Researcher: A lysine juts from a helix of our target, ribonuclease H from the Rhizobium/Agrobacterium group, toward an 84-residue minibinder.

The target sequence is: MNDNLHIYVDGSFSSDTQTGGWAFVVYHNEIQIASASGRLHARSNGHTEILALLRALEWIAISKTGEDIVVWSDSHYVVDGCNRLLKIWRNNGWKRVVANPRERKRAIPDLEEWQAVDRTLADLTSTIIRWCKGHSGSTGNEEADKLASVRLLDSGT

The starting binder is: SLKEQRKRSNKLAKEWLKENPSFKFIKETILKYDDDRLIAFILFDESDKQIYYLLIDEDGEIYLIDEELLAEYIAFGYRFVPVN

In silico complex, binder last:
């Protein structure tokens, strides 16, 4: 249990251009062993954050390391969604659950991405999702942030 | 009527619990705001050791919520109604 992989995910978003970046960085024994990043047209910052998580989970599924894995995100949206709301949404038929009746017809934000996360997590038995404070000097979080942010500079569109 | 709603909701809750066996029934209560009356079944889920509320409205729609969502219902104006 001392041989955890640590994966840091982060997104970056420019509302001016609707451009997003996503990234993840994988550490084993404090050594970076993998990373990935990409660019997309994004709906919101939350969209980029979920996508970064999804890409990391897909990497875990392919890697088949056998090790326990901690995925770190500085996004309360991502962490709360993974650890609490997925169960709520799944058990309610993927409909929005809100107190205000006027909001009940609105779809769950980023529904398709959340469903993909749910499906991917279902096959991952040794992966946990945890929150980390952003911009706190954590090398992994800062590196993921840099990789995601660089993607916003690639086109300037 | 309340009696009819409770009877229908108890039937729906029992069916739901059969399909979701990790959940254990604790207590029935009522959560109400304005014209919206929800029969609430307080549940303990053995799989994660957490409390949940199975809410069933007058139309028979079922909503599972956790304690954080319940706080949002209370903040919106829902209140528990004593069961006699």
């Amino acid at each position: 249990m001392n041989d955890n992989l640590h994966i840091y995910v982060d997104g970056s978003f420019s509302s001016d251009t609707q451009t997003g970046g996503w990234a993840f960085v994988v550490y084993h024994n404090e050594i970076q062993i993998a990373s990935a990043s990409g660019r997309l047209h994004a709906r919101s910052n939350g969209h980029t954050e979920i996508l970064a998580l999804l890409r990391a989970l897909e990497w875990i599924a392919i890697s088949k390391t056998g090790e326990d894995i901690v995925v770190w995100s500085d996004s309360h949206y991502v962490v709360d969604g993974c650890n609490r709301l997925l169960k709520i949404w799944r058990n309610n038929g993927w409909k929005r659950v809100v107190a205000n009746p006027r909001e009940r017809k609105r779809a769950i934000p980023d529904l398709e991405e959340w469903q993909a996360v749910d499906r991917t997590l279902a096959d991952l038995t040794s992966t946990i999702i945890r929150w980390c404070k952003g911009h706190s000097g954590s090398t992994g979080n800062e590196e993921a942030d840099k990789l995601a942010s660089v993607r916003l500079l690639d086109s300037g569109t | 009527s309340l009696k009819e709603q409770r009877k229908r909701s108890n039937k729906l809750a029992k069916e739901w619990l059969k399909e979701n066996p990790s959940f254990k029934f604790i207590k029935e209560t009522i959560l109400k705001y304005d014209d919206d009356r929800l029969i609430a079944f307080i549940l303990f889920d053995e799989s994660d050791k957490q409390i949940y509320y199975l809410l069933i409205d007058e139309d028979g729609e079922i909503y599972l919520i956790d304690e954080e969502l319940l706080a949002e219902y209370i903040a919106f104006g829902y209140r528990f109604v004593p069961v006699n």

What surrounds that lysine?

Modeller: It is target Lys87, in a helical patch with Asp80, Arg84, Ile88, Asn91 and Asn92. The site also includes a target loop spanning Val97 to Lys105. Every structure and outcome we discuss is computed, and none comes from a measurement.

Researcher: The first step changes binder Asp48 to Gln and Glu68 to Gln. Asp48 forms a salt bridge with target Lys87, while Glu68 pairs with target Arg84, close to Asp80. What happens?

Modeller: Predicted affinity is about the same, so the starting binder remains the parent sequence, the one we build on. Gln48 only grazes Lys87, and Gln68 hydrogen-bonds to Arg84. Relief of repulsion from Asp80 may offset the lost salt bridges.

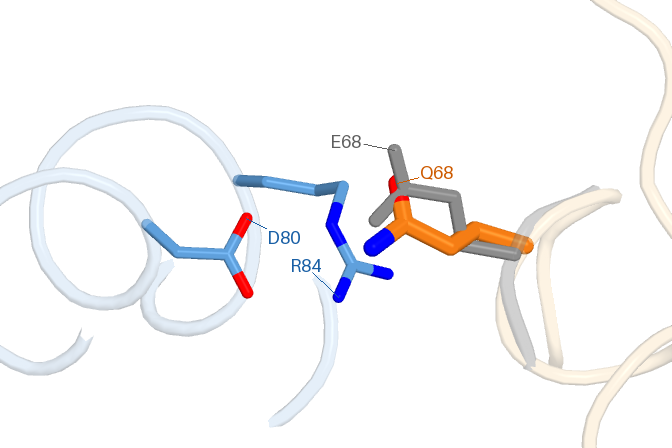
Binder Glu68 to Gln beside target Asp80 and Arg84, with the old side chain gray, the new one orange and target residues blue. Dashes in these pictures mark polar contacts in a single prediction; the text follows the consensus of the predictions, so the two can differ.

Researcher: What about binder Phe44 to Tyr, at a strand position with no stable target contact?

Modeller: It leaves predicted affinity essentially unchanged and is not kept. Tyrosine does not engage the target either, so its hydroxyl probably has little to offer.

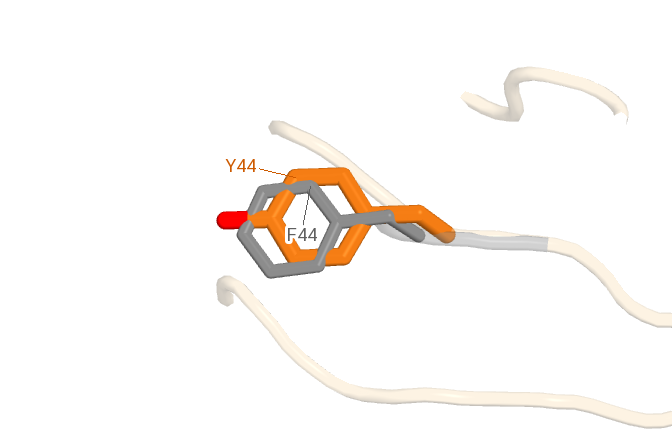
Binder Phe44 to Tyr, with no target residue close enough to draw.

Researcher: Binder Tyr63, on the fourth strand, rests against target Lys95. How does Tyr63 to Asn fare?

Modeller: Predicted affinity is higher, and this becomes the parent sequence. The smaller, polar side chain lies against target Val97 instead, though that switch alone does not explain the gain.

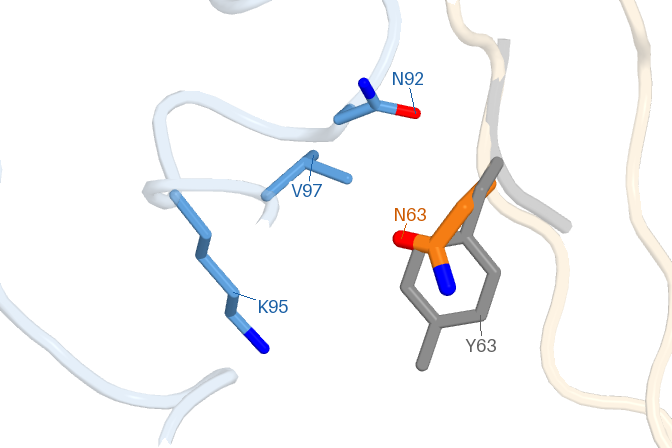
Binder Tyr63 to Asn near target Asn92, Lys95 and Val97.

Researcher: And Asp48 to Glu, in the binder loop that pairs with target Lys87?

Modeller: Predicted affinity is much lower. Glu48 keeps the salt bridge, but neighboring binder Ser47 loses a hydrogen bond to Lys87. The extra methylene may unsettle the loop in this parent sequence, even though the charge is preserved.

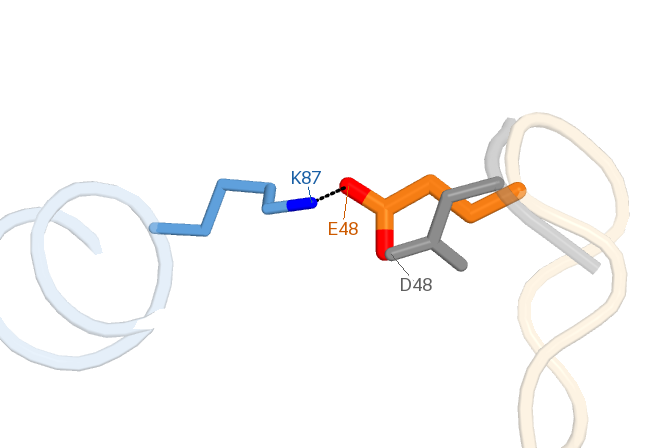
Binder Asp48 to Glu beside target Lys87.

Researcher: Suppose the same salt-bridging residue becomes aromatic, with binder Asp48 to Tyr?

Modeller: That gives lower predicted affinity. The ring leans on target Lys87, but the salt bridge and Ser47's hydrogen bond are gone. Nonpolar contact seems a poor substitute for them.

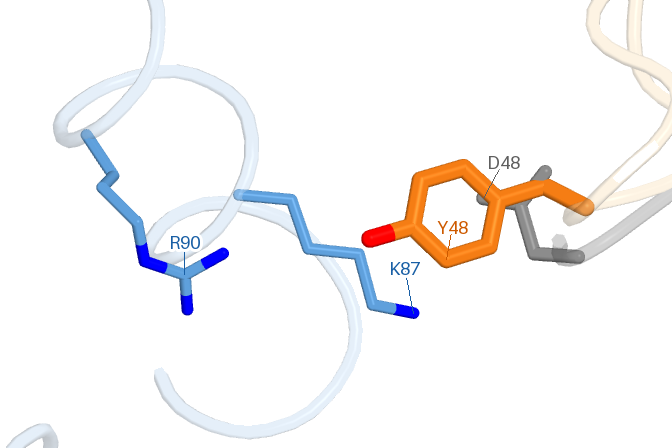
Binder Asp48 to Tyr near target Lys87 and Arg90.

Researcher: Now binder Asp48 to Glu, facing target Lys87, comes with Phe76 to Ile, in the binder's second helix. Phe76 covers target Ala99 and Asn100.

Modeller: Predicted affinity is lower than for the parent sequence. Both new residues keep those partners, but Ser47's hydrogen bond disappears again, and binder Tyr73 parts from target Val98. A disturbed loop may again contribute.

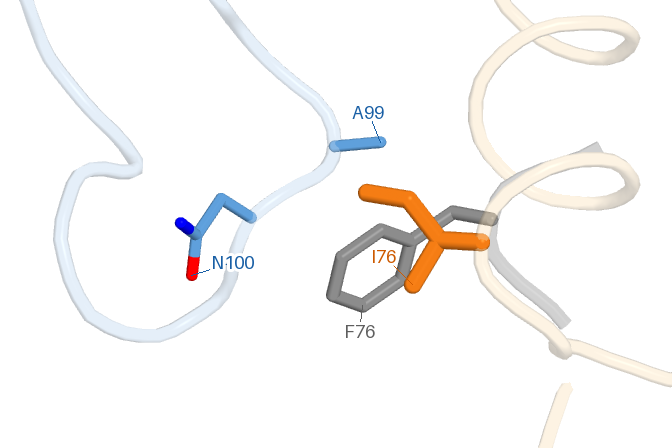
Binder Phe76 to Ile beside target Ala99 and Asn100.

Researcher: What does binder Phe76 to Leu do alone, at that contact with target Ala99 and Asn100?

Modeller: Predicted affinity hardly moves, and Phe76 stays. Leucine retains the Ala99 contact without Asn100, suggesting that an aromatic ring is dispensable here.

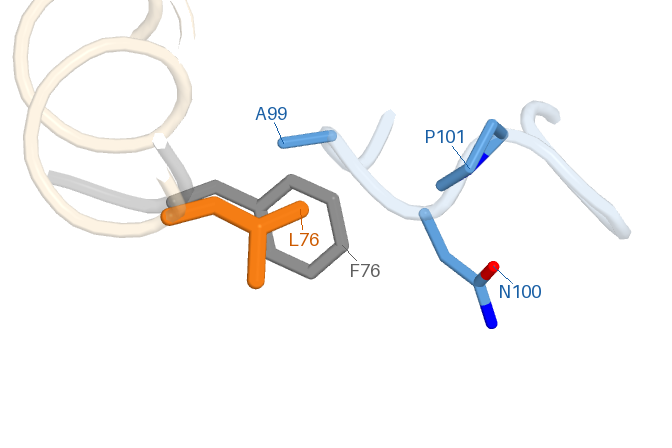
Binder Phe76 to Leu near target Ala99, Asn100 and Pro101.

Researcher: Binder Asn63 touches target Val97. What follows from Asn63 to Thr?

Modeller: Predicted affinity is similar, so Asn63 remains. Threonine also meets Val97, as binder Leu69 now does. Either small polar side chain appears to fit.

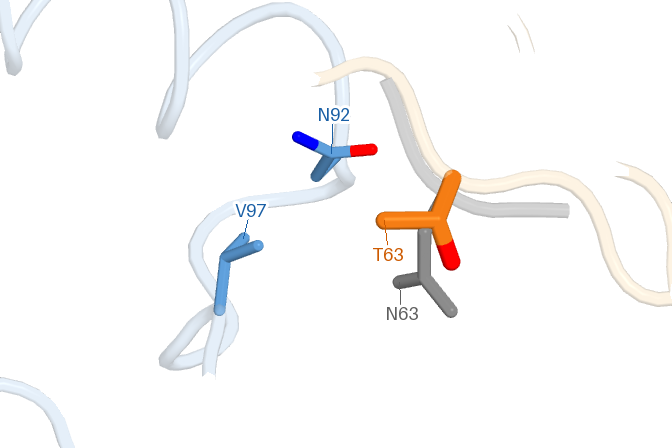
Binder Asn63 to Thr near target Asn92 and Val97.

Researcher: Binder Asp66, in a loop, lies against target Arg84 and Ile88 and pairs with the arginine's charge. What about Asp66 to Met?

Modeller: Predicted affinity is far lower. Methionine touches target Arg84, Leu85 and Ile88, but the salt bridge is lost, and binder Leu69 leaves Ile88. Added hydrophobic surface apparently cannot replace a well-placed carboxylate.

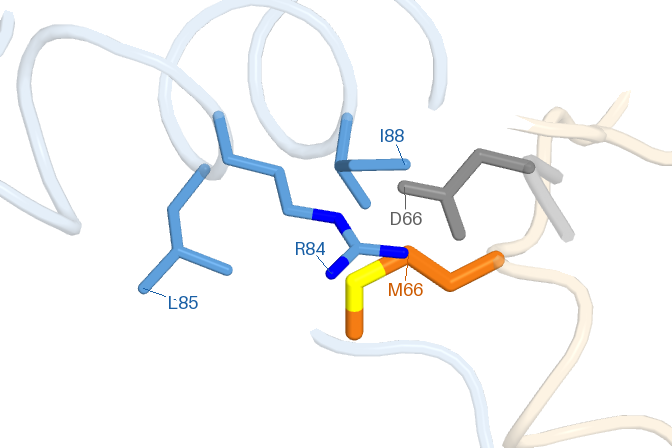
Binder Asp66 to Met beside target Arg84, Leu85 and Ile88.

Researcher: Take binder Glu61 to Tyr with Leu64 to Thr. Glu61 currently has no consistent partner, while Leu64 sits against target Asn91 and hydrogen-bonds through its backbone to Asn92.

Modeller: The pair has much lower predicted affinity. Tyr61 reaches target Arg104 and Lys105, and Thr64 keeps the backbone bond but loses Asn91. Threonine may be too short, although either mutation could be responsible.

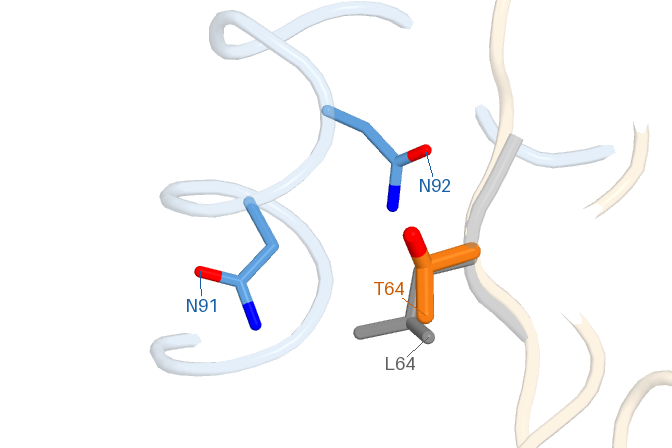
Binder Leu64 to Thr near target Asn91 and Asn92.

Researcher: How about binder Asp45 to Ser with Glu72 to Leu? Asp45 makes a salt bridge to target Lys87, and Glu72 just brushes target Ala99.

Modeller: Predicted affinity is much lower. Ser45 hydrogen-bonds to Lys87, and Leu72 stays marginal. Losing a negative charge beside the lysine is a plausible cause, but the step does not isolate it.

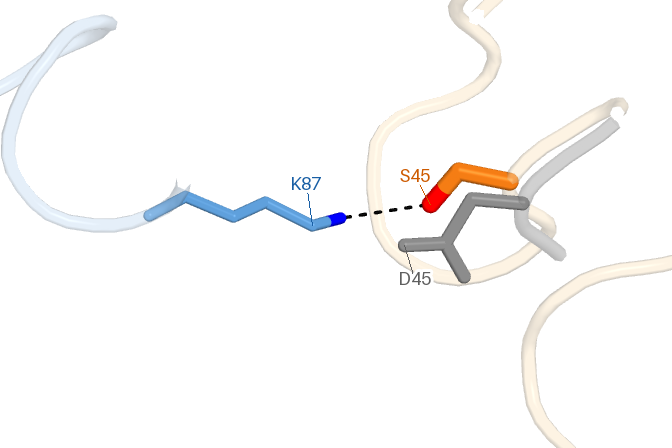
Binder Asp45 to Ser beside target Lys87.

Researcher: Next are binder Tyr52 to Ile and Leu64 to Gln. Tyr52 lies across target Lys87 and Ile88, and Leu64 meets target Asn91 and Asn92.

Modeller: Together they give lower predicted affinity. Ile52 loses steady contact with the target, while Gln64 keeps leucine's contacts and adds a hydrogen bond to Asn91's backbone. That bond may not make up for the missing ring.

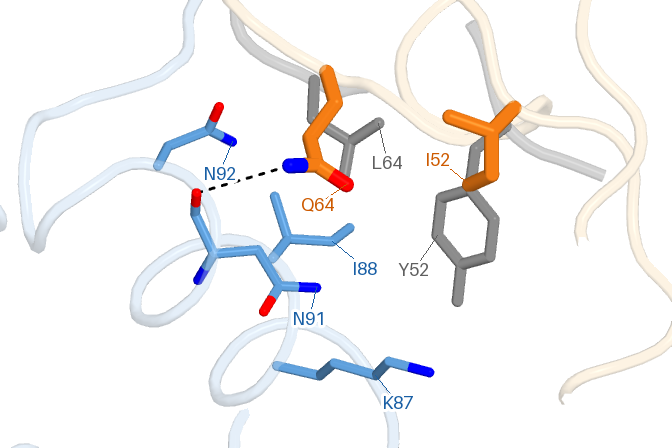
Binder Leu64 to Gln and Tyr52 to Ile near target Lys87, Ile88, Asn91 and Asn92.

Researcher: And binder Glu72 to Ile with Phe76 to His? Glu72 skims target Ala99, and Phe76 rests on Ala99 and Asn100.

Modeller: Predicted affinity comes out far lower. Ile72 still only skims Ala99, and His76 touches Ala99 but not Asn100. Leu76 loses that contact harmlessly, so histidine's polarity, or a beta-branched isoleucine in the helix, may matter more.

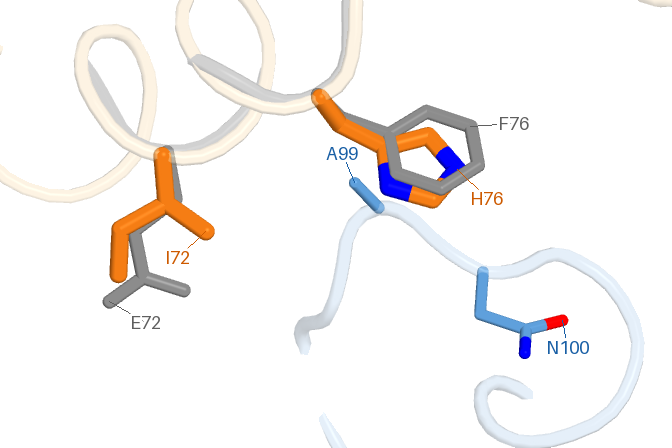
Binder Phe76 to His and Glu72 to Ile near target Ala99 and Asn100.

Researcher: Consider binder Asp45 to Arg with Tyr78 to Phe. Asp45 pairs with target Lys87, and Tyr78, in a loop, lightly touches target Ala99 and Pro101.

Modeller: Predicted affinity is much lower. The binder cannot be placed reliably on the target, so its new contacts are unknown. Repulsion between Arg45 and Lys87 is a reasonable guess.

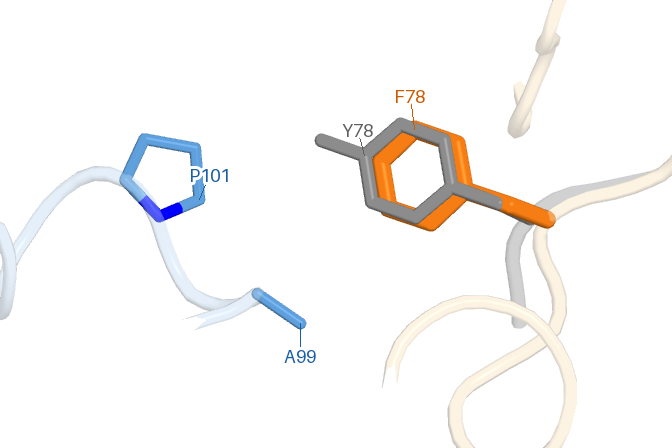
Binder Tyr78 to Phe near target Ala99 and Pro101, with the variant overlaid on the earlier design's pose.

Researcher: What of binder Glu61 to Leu with Asn63 to His? Glu61 lacks a regular partner, and Asn63 adjoins target Val97.

Modeller: This variant's predicted affinity is far lower. Leu61 finds no partner, while His63 lies against target Arg104. The contacts do not account for so large a drop.

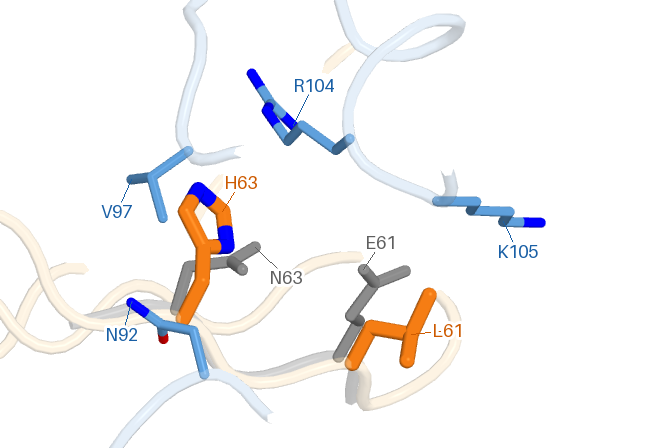
Binder Asn63 to His and Glu61 to Leu near target Asn92, Val97, Arg104 and Lys105.

Researcher: Then come binder Ile62 to Gly and Tyr73 to Phe. Ile62 grazes target Asn92. Tyr73, in the second helix, contacts target Val98 and Ala99 and hydrogen-bonds to Val98's backbone.

Modeller: Predicted affinity is higher, and both mutations join Asn63 in the parent sequence. Phe73 gives up the hydrogen bond but nestles among target Val97, Val98, Ala99 and Arg104. Gly62 stays peripheral, while binder Asn63 gains Arg104 and binder Ile65 gains Val97. Removing the hydroxyl, trimming the strand, or both may let the target loop settle closer.

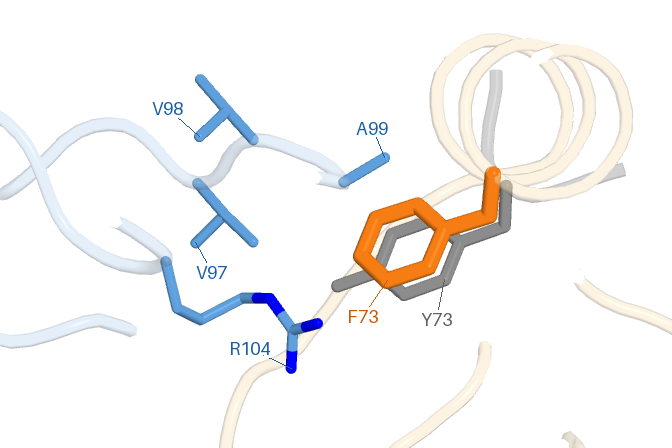
Binder Tyr73 to Phe beside target Val97, Val98, Ala99 and Arg104.

Researcher: How do binder Asn20 to Leu and Tyr78 to Phe fare? Asn20 brushes target Asn91, and Tyr78 now hydrogen-bonds to target Arg104 and the backbone of Ala99.

Modeller: They yield lower predicted affinity. Leu20 remains marginal, Phe78 only grazes Ala99, and binder Asp36, Asn63 and Phe73 lose their interactions with Arg104. The hydroxyl probably helps position that arginine, though an effect of Leu20 cannot be excluded.

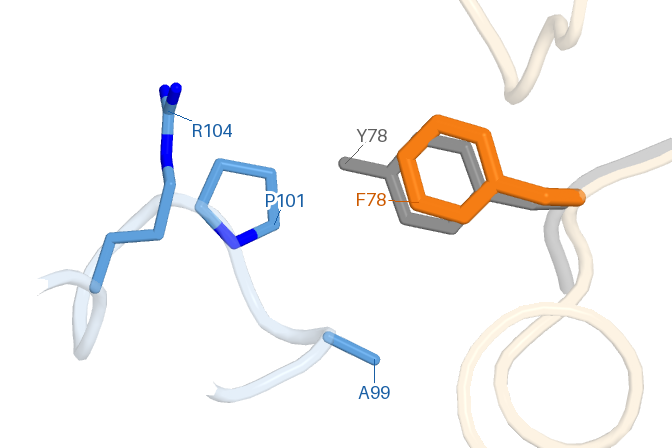
Binder Tyr78 to Phe near target Ala99, Pro101 and Arg104.

Researcher: And binder Thr29 to Val with Asn63 to Tyr? Thr29 has no lasting target contact, while Asn63 touches target Val97 and Arg104.

Modeller: Predicted affinity is about level, so the parent sequence stands. Val29 stays uninvolved, and Tyr63 meets target Val97, Arg104 and Lys105. Since replacing this tyrosine helps in the starting binder, its effect may depend on the surrounding sequence.

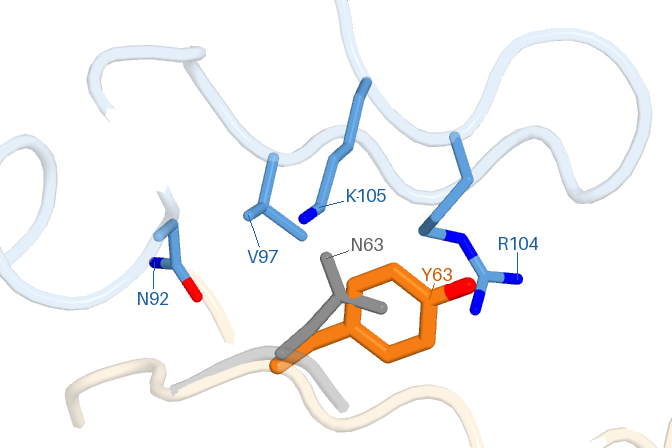
Binder Asn63 to Tyr near target Asn92, Val97, Arg104 and Lys105.

Researcher: Which design is best overall?

Modeller: The binder carrying Ile62 to Gly, Tyr63 to Asn and Tyr73 to Phe. Its predicted affinity is higher than the starting binder's, and its interface is modelled with confidence.

Its sequence is: SLKEQRKRSNKLAKEWLKENPSFKFIKETILKYDDDRLIAFILFDESDKQIYYLLIDEDGEGNLIDEELLAEFIAFGYRFVPVN

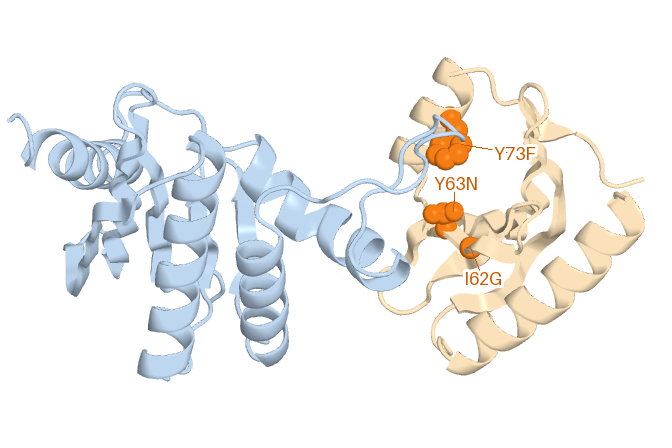
The whole final complex, with the target pale blue, the binder pale orange and side chains that differ from the start as orange spheres.

Researcher: What does this target want from a binder?

Modeller: The predictions favor short acidic side chains facing its basic helical patch: binder Asp45 and Asp48, supported by Ser47, at target Lys87, and binder Asp66 at target Arg84. Binder Tyr52 and Leu64 appear to supply useful bulk nearby, although that evidence comes from paired mutations.

Against the target loop, they favor binder Phe73 together with Gly62, a hydrophobic residue such as Phe or Leu at 76, and Tyr78, whose hydroxyl joins binder Asp36 in holding target Arg104. Binder position 63 accepts Asn or Thr, and Tyr in some surroundings.

They argue against lengthening binder Asp48 to Glu or trading the aspartate salt bridges for nonpolar contact. Less certainly, they disfavor removing or reversing the binder's charge at 45, or placing large hydrophobic residues at 61 or histidine at 63 or 76.